Antibody Fv mutations against the translation repressor RelE

The target is RelE from Phyllobacteriaceae: MAVVQWHPRAFEQFAELDRAVQTRIQRVLTSLEAMDDVRTKLIPYRAELAGYWKLRVGDYRLVTSLREQDGQTVLVIYLAHRREVYGSRAVSALKRRNAD

The starting antibody Fv is: VH: QVQLVQSGAEVKKPGSSVKVSCKASGGIIYYLGISWVRQAPGQGLEWMGWIFPIMGKKNYAQKFQGRVIITADESSNTAYMELNSLKSEDTAVYYCAKHDNIDGGFITTRPSGYLDIWGQGTMVTVSS VL: DIVLTQTPLSLPVSLGDQASISCRSSQSLLDSYGNNNLHWYLQKPGQSPKLLIYKASNRASGVPDRFSGSGSGTDFTLKISRVEAEDLGVYFCSQADRSPRLTFGAGTKLELK

The two are predicted to dock like this:
């Protein structure tokens, strides 16, 4: 069983999405929380996002960090459309949020 | 500031059901983690369950599993707690309360944090 | 489930007394962020509970500084430096750390001698 948490700024991004997209993300996160090991669902990023993990939901990507202290905690740090996640603005915002 | 206003007192017979409402103002119920807590006369606080609509989450205390249904209606900005198969032991004041839902500066999808805003309570009396 | 044990269950006082209420947890409430996830509520007669202290030692908005919380891990204390009539009622500790379940202590009734 895993725990999902949200950086406040990522939660704001989620809250602004269409309800259909929110529902889709909710269902994927519920499935993730039920897993013995979330790494079977998460995909490691490379290059400038190395060290983060991707969770895919339709055309959206949740950029996460994984903490394995007393089980697994998946922290959602950034949320973007799949084409936007490698943009310089997104990379800067994600790195700033992770330093929090 | 969020406020929670509950429906009025109810008198019920054993075997019936009650549905208590909790209307939010100064906030949107969809974004709130809401717990239901009851208190029998002269007794302590007993957690019944919670809902967090934006995360699609709800949980019930084991004691109430199968008898309690907690829901939220976004259009009326109201949370509900329904307790079925009432017994005299269910006579209590029923409270709704809002969670902070913050853990380590992050928003969590479990009933965590503290209950910072409470409704005024709803007395439910179950007698034959 | 995490069990919270409050002592005493009844605390008779005179106005102006100091009061001290204990809450002991069956498991540590100290999280990996350094927070002690133990909270205190006051229920005055005929009223709903109100938050007093969150995360062991932080006073909620509008709570007078005569209330203080302390402790870490499994042992927590609520102190009232000078009891006033408005402080009478039942005090509950609570937690929701790492469990999907919120639990409360049995309560401590602060009442006049």
């Amino acid at each position: 069983m895993a725990v999902v948490q949200w950086h406040p700024r990522a939660f704001e991004q989620f809250a602004e999405l269409d309800r259909a997209v929110q529902t889709r993300i909710q269902r994927v996160l519920t499935s993730l929380e039920a897993m013995d090991d979330v790494r079977t669902k998460l995909i490691p990023y490379r290059a400038e996002l190395a060290g983060y993990w991707k969770l895919r939901v339709g055309d959206y990507r949740l950029v996460t960090s994984l903490r394995e202290q007393d089980g697994q905690t998946v922290l959602v740090i950034y949320l973007a459309h799949r084409r936007e996640v490698y943009g310089s603005r997104a990379v800067s915002a994600l790195k700033r949020r992770n330093a929090d | 500031q969020v406020q929670l206003v509950q429906s009025g007192a109810e008198v019920k017979k054993p075997g019936s059901s009650v549905k208590v409402s909790c209307k939010a103002s100064g906030g949107i119920i969809y974004y709130l983690g809401i717990s239901w807590v009851r208190q029998a006369p002269g007794q302590g606080l007993e957690w019944m369950g919670w809902i967090f609509p934006i995360m699609g989450k709800k949980n019930y205390a084991q004691k109430f599993q199968g008898r309690v249904i907690i829901t939220a209606d976004e259009s009326s900005n109201t949370a509900y707690m329904e307790l079925n198969s009432l017994k005299s032991e269910d006579t209590a004041v029923y409270y709704c309360a809002k969670h902070d839902n913050i853990d380590g500066g992050f928003i969590t999808t479990r009933p965590s944090g503290y209950l910072d805003i409470w409704g005024q309570g709803t007395m439910v009396t179950v007698s034959s | 489930d995490i069990v919270l044990t409050q002592t005493p269950l009844s605390l008779p006082v005179s106005l102006g007394d100091q009061a001290s209420i204990s809450c002991r947890s069956s498991q540590s409430l100290l999280d990996s962020y350094g927070n002690n996830n133990l909270h205190w509520y006051l229920q005055k007669p005929g009223q709903s509970p109100k938050l007093l202290i969150y995360k062991a030692s932080n006073r909620a908005s509008g709570v007078p500084d005569r209330f203080s919380g302390s402790g870490s891990g499994t042992d927590f204390t609520l102190k009232i430096s000078r009891v006033e009539a408005e402080d009478l009622g039942v005090y509950f500790c609570s937690q929701a750390d790492r469990s999907p379940r919120l639990t409360f202590g049995a309560g401590t009734k602060l009442e006049l001698k």

The site spans a target strand carrying Q5 and W6 and neighboring helical residues. Heavy-chain F106 and I107 lie along the strand, I54 and M55 cover target F11 and F14, and Y30 meets target R19 and Q22. Heavy-chain K57 and E74 form salt bridges with target E33 and R19, respectively.

Numbering runs sequentially along each chain, without an antibody numbering scheme. Every structure and binding outcome here is predicted rather than measured. The parent is the best design so far.

1. What does heavy-chain R110S do in CDR-H3? Result: a predicted loss, so the parent stays. Arginine only grazes target V3, and serine has no lasting contact, while heavy-chain Y30 gains a hydrogen bond to target R19. These contacts do not explain the loss.

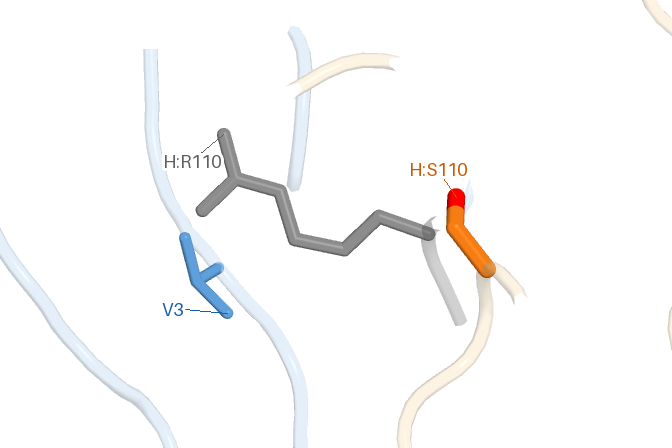
Heavy-chain R110S beside target V3, with the old side chain gray, the new one orange and the target blue. Only one of the repeated predictions is pictured each time, with dashes for its possible hydrogen bonds; the text follows the consensus of the predictions, so the two can differ.

2. What if heavy-chain Y30V in CDR-H1 is paired with heavy-chain G105P in CDR-H3? Result: this design is a far poorer predicted binder and cannot be placed reliably on the target. In the parent, Y30 rests against target R19 and hydrogen-bonds to Q22, while G105 brushes target P8. Losing the tyrosine or stiffening the loop could each be responsible.

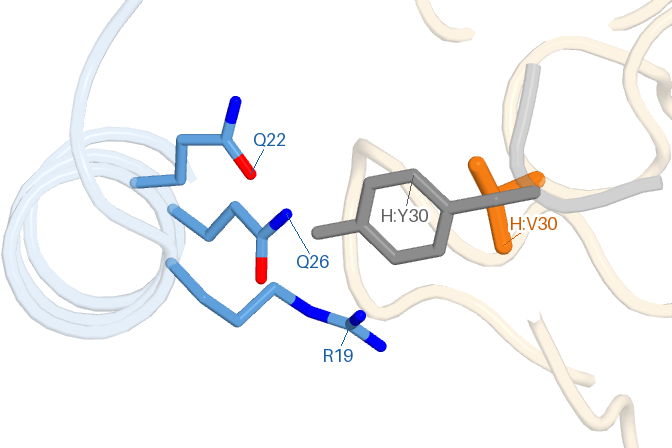
Heavy-chain Y30V with target R19, Q22 and Q26.

3. How does heavy-chain F106I fare in CDR-H3? Result: the modelled interface deteriorates sharply, leaving no dependable binding position. Phenylalanine lies against target Q5, W6, H7 and L75. Isoleucine is also hydrophobic, but its smaller, branched shape probably cannot cover this surface as a flat ring does.

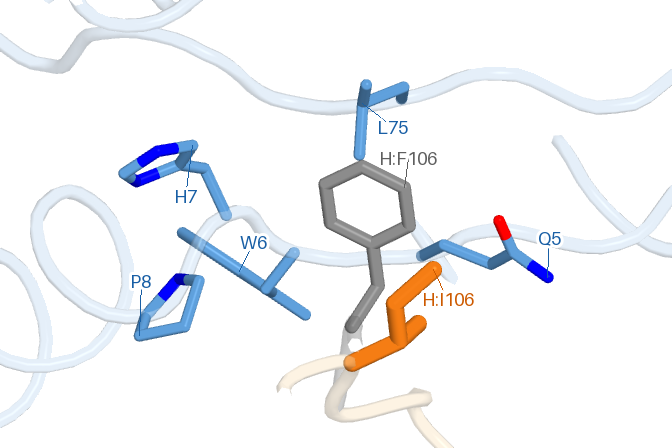
Heavy-chain F106I with target Q5, W6, H7, P8 and L75.

4. What follows from heavy-chain Y31K in CDR-H1 together with light-chain R98K in CDR-L3? Result: a predicted gain, and this design becomes the parent. Where tyrosine skims target A15 and R19, heavy-chain K31 lies against target F11 and forms a salt bridge with E12. The light-chain mutation gives up a faint contact with target D70, and heavy-chain T109 gains packing against target E33. The salt bridge is a plausible cause, but neither mutation is tested alone.

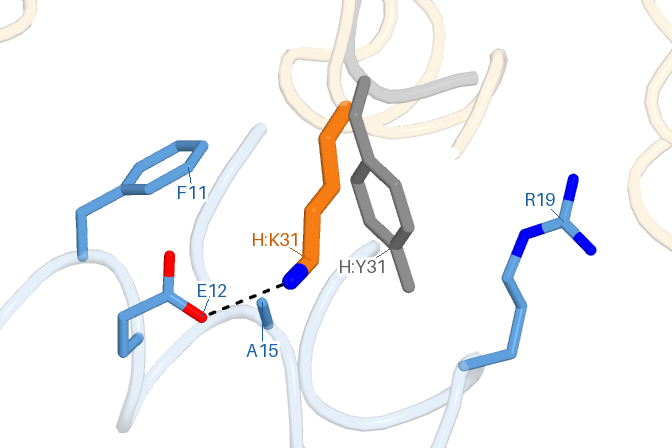
Heavy-chain Y31K with target F11, E12, A15 and R19.

5. What happens when heavy-chain G104R adds a long, charged side chain to CDR-H3? Result: predicted binding is essentially unchanged, and the parent stays. Glycine has no persistent contact, and arginine just reaches target Q5. There seems to be room here, but little to grip.

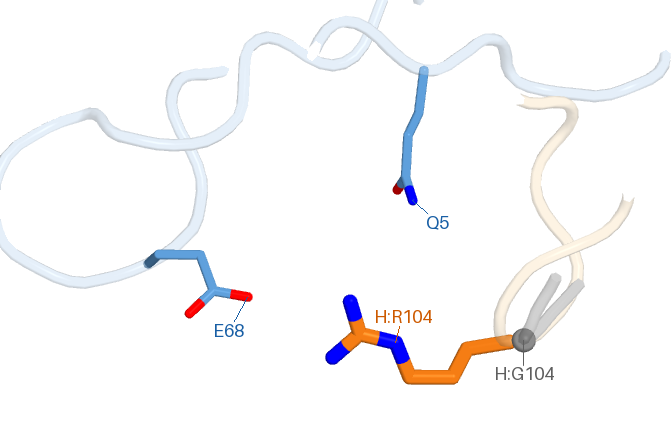
Heavy-chain G104R with target Q5 and E68.

6. What about trimming a ring to a methyl group with heavy-chain Y30A? Result: the predicted effect is negative. Alanine loses the packing against target R19 and the hydrogen bond to Q22, and heavy-chain T109 loses its packing against target E33. This single mutation suggests that tyrosine's reach and polar tip are useful.

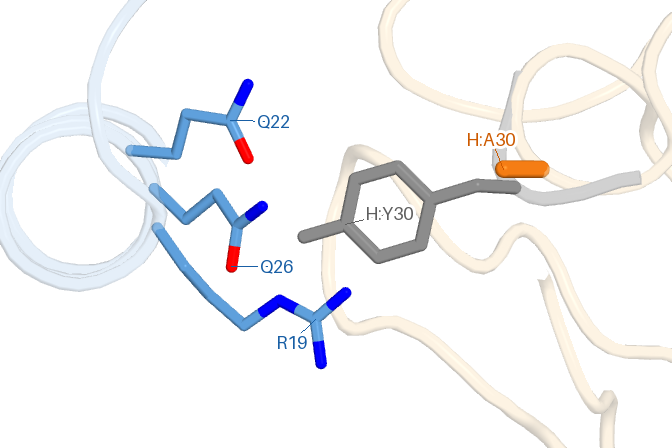
Heavy-chain Y30A with target R19, Q22 and Q26.

7. How does CDR-H3 respond to heavy-chain R110P? Result: the modelled interface deteriorates. Arginine's glancing contact, in this parent with target E33, disappears. Neighboring heavy-chain T109 gains a backbone hydrogen bond with target V4, but loses its packing against V4 and E33 and its hydrogen bond to E33. Proline's constrained backbone may reposition the loop.

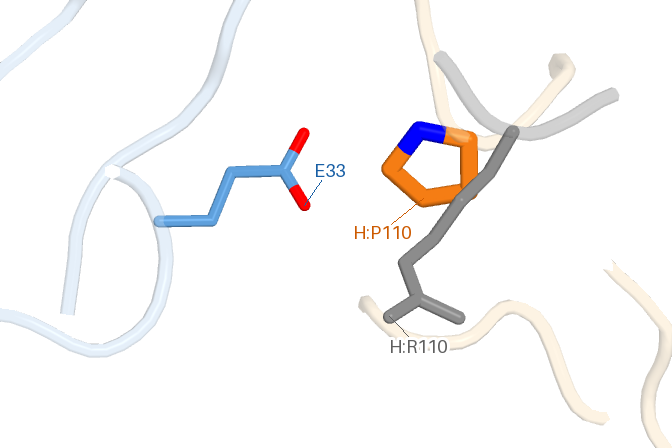
Heavy-chain R110P with target E33.

8. Does removing one methyl group from CDR-H3, through heavy-chain T108S, make a difference? Result: this design is a better predicted binder and becomes the parent. Both threonine and serine make only marginal contact with target V4 and Q5, so the contacts leave the gain unexplained. An unbranched residue might let the loop settle more easily.

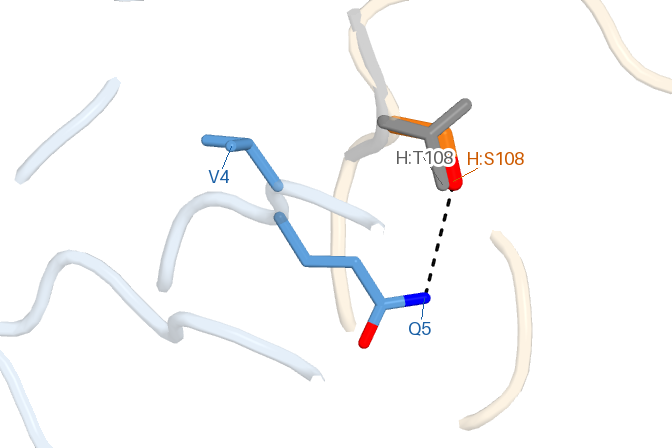
Heavy-chain T108S with target V4 and Q5.

9. What comes of exchanging isomers next door, with heavy-chain I107L? Result: a large predicted loss. Leucine keeps both the backbone-to-backbone hydrogen bond with target W6 and the packing against F11, so no missing contact accounts for it. The exact shape of the side chain may matter.

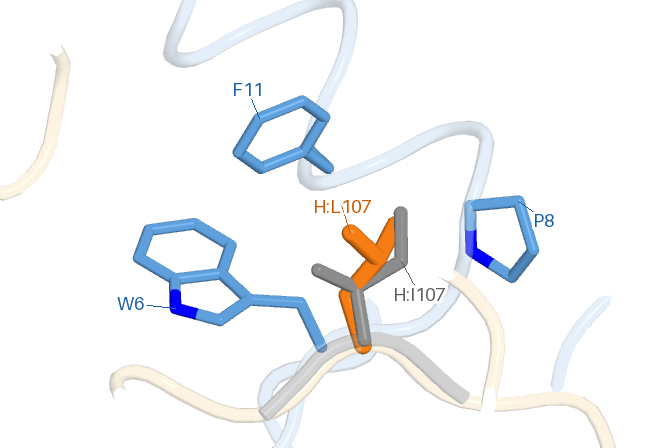
Heavy-chain I107L with target W6, P8 and F11.

10. Where does heavy-chain Y30T lead when combined with light-chain S32R in CDR-L1? Result: to a poorer predicted binder. Threonine loses the tyrosine's hydrogen bonds to target R19 and Q22 and its packing against R19. Light-chain R32 trades serine's hydrogen bond to target D70 for packing there and a hydrogen bond to T73, while heavy-chain K31 adds contact with target A15. The loss echoes Y30A, although either mutation could contribute.

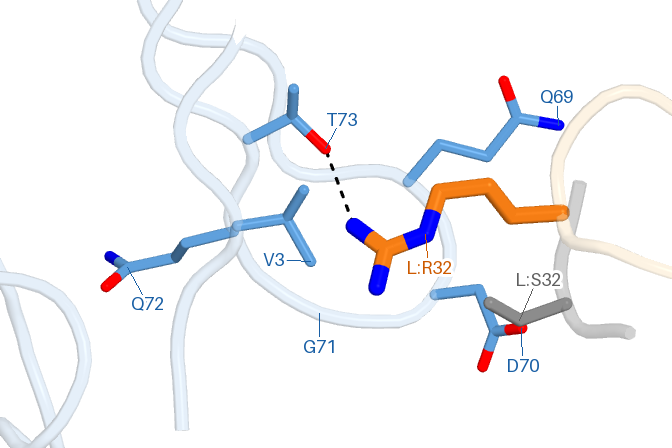
Light-chain S32R, with the old binder overlaid on the new pose, near target V3, D70 and T73.

11. How does a larger ring, heavy-chain F106W, compare? Result: the predicted effect is neutral, and the parent keeps phenylalanine. Tryptophan covers target Q5, W6, H7 and L75 as before and also reaches I77. Set beside F106I, this suggests that an aromatic face matters more than added size.

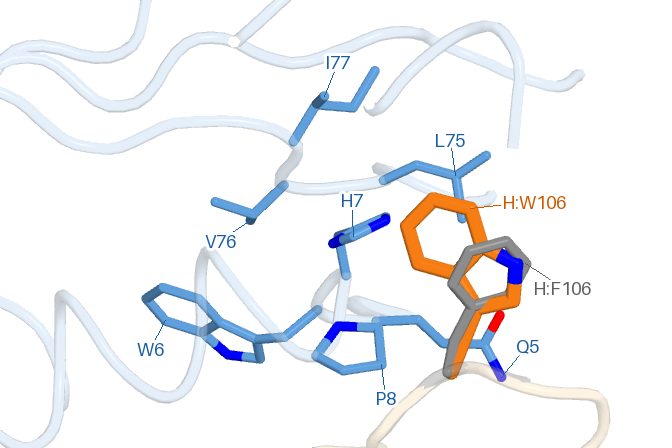
Heavy-chain F106W with target Q5, W6, H7, L75 and I77.

12. What does a smaller, polar side chain do in heavy-chain I107T? Result: the modelled interface deteriorates greatly. The backbone bond to target W6 and the packing against F11 persist, and heavy-chain F106 adds contact with target P8, so the contacts offer no clear cause. Threonine branches like isoleucine, but its hydroxyl may suit this nonpolar patch poorly.

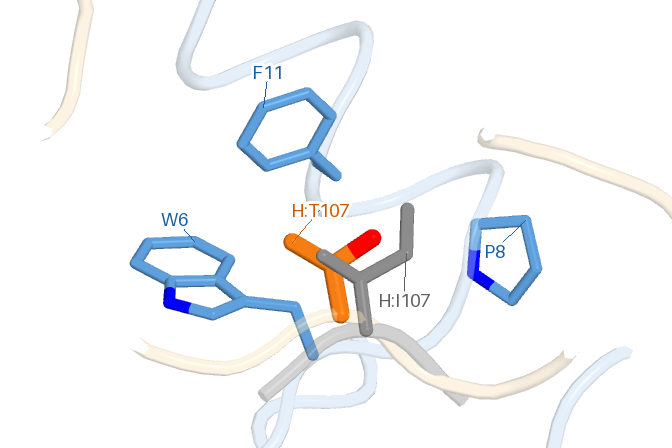
Heavy-chain I107T with target W6, P8 and F11.

13. What of heavy-chain Y30Q together with heavy-chain I107F? Result: the predicted effect is negative. Glutamine merely brushes target R19, losing the hydrogen bonds to R19 and Q22. Phenylalanine retains the backbone bond to target W6 and contacts P8 as well as F11. The lost tyrosine may explain the decline, but the two effects cannot be separated.

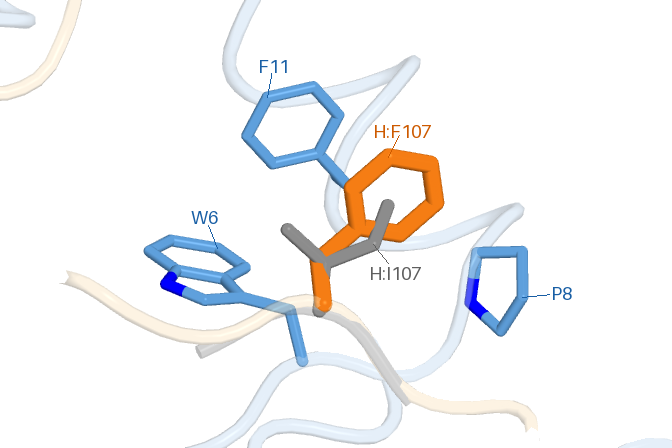
Heavy-chain I107F with target W6, P8 and F11.

14. What happens with heavy-chain S108T plus light-chain S32G? Result: a predicted loss, leaving the parent in place. Heavy-chain position 108 still only skims target V4 and Q5, while glycine gives up serine's hydrogen bond to target D70 for a faint contact. Undoing the mutation from design 8 probably costs something, and the lost bond may add to it.

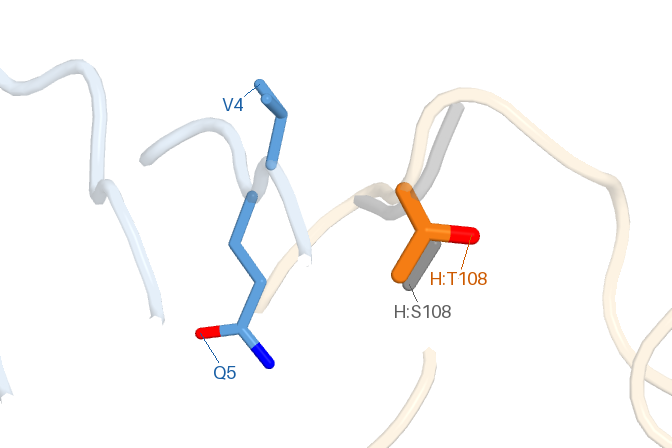
Heavy-chain S108T with target V4 and Q5.

The best overall is design 8, carrying heavy-chain Y31K and T108S and light-chain R98K. It is a far better predicted binder than the start, with a confidently modelled interface. Its sequence is: VH: QVQLVQSGAEVKKPGSSVKVSCKASGGIIYKLGISWVRQAPGQGLEWMGWIFPIMGKKNYAQKFQGRVIITADESSNTAYMELNSLKSEDTAVYYCAKHDNIDGGFISTRPSGYLDIWGQGTMVTVSS VL: DIVLTQTPLSLPVSLGDQASISCRSSQSLLDSYGNNNLHWYLQKPGQSPKLLIYKASNRASGVPDRFSGSGSGTDFTLKISRVEAEDLGVYFCSQADKSPRLTFGAGTKLELK

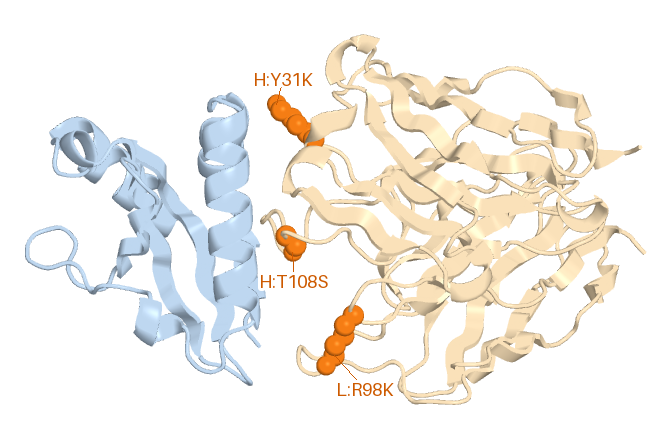
The final complex, with the target pale blue, the binder pale orange and side chains that differ from the start as orange spheres.

What, then, does RelE want from a binder? Along the target strand, the predictions favor an aromatic ring at heavy-chain 106, isoleucine at 107 with its backbone paired to target W6, and serine over threonine at 108. The hydrophobic patch at target F11 and F14 is covered by heavy-chain I54 and M55, though neither is varied.

Around this core, the favored design supplies polar partners: heavy-chain Y30 for target R19 and Q22, heavy-chain E74 for R19, heavy-chain K31 for E12, heavy-chain K57 and T109 for E33, and light-chain S32 for D70. Of these, only Y30 is tested alone. In the heavy chain, the predictions argue against smaller replacements for Y30, isoleucine at 106, leucine or threonine at 107, and serine or proline in place of R110.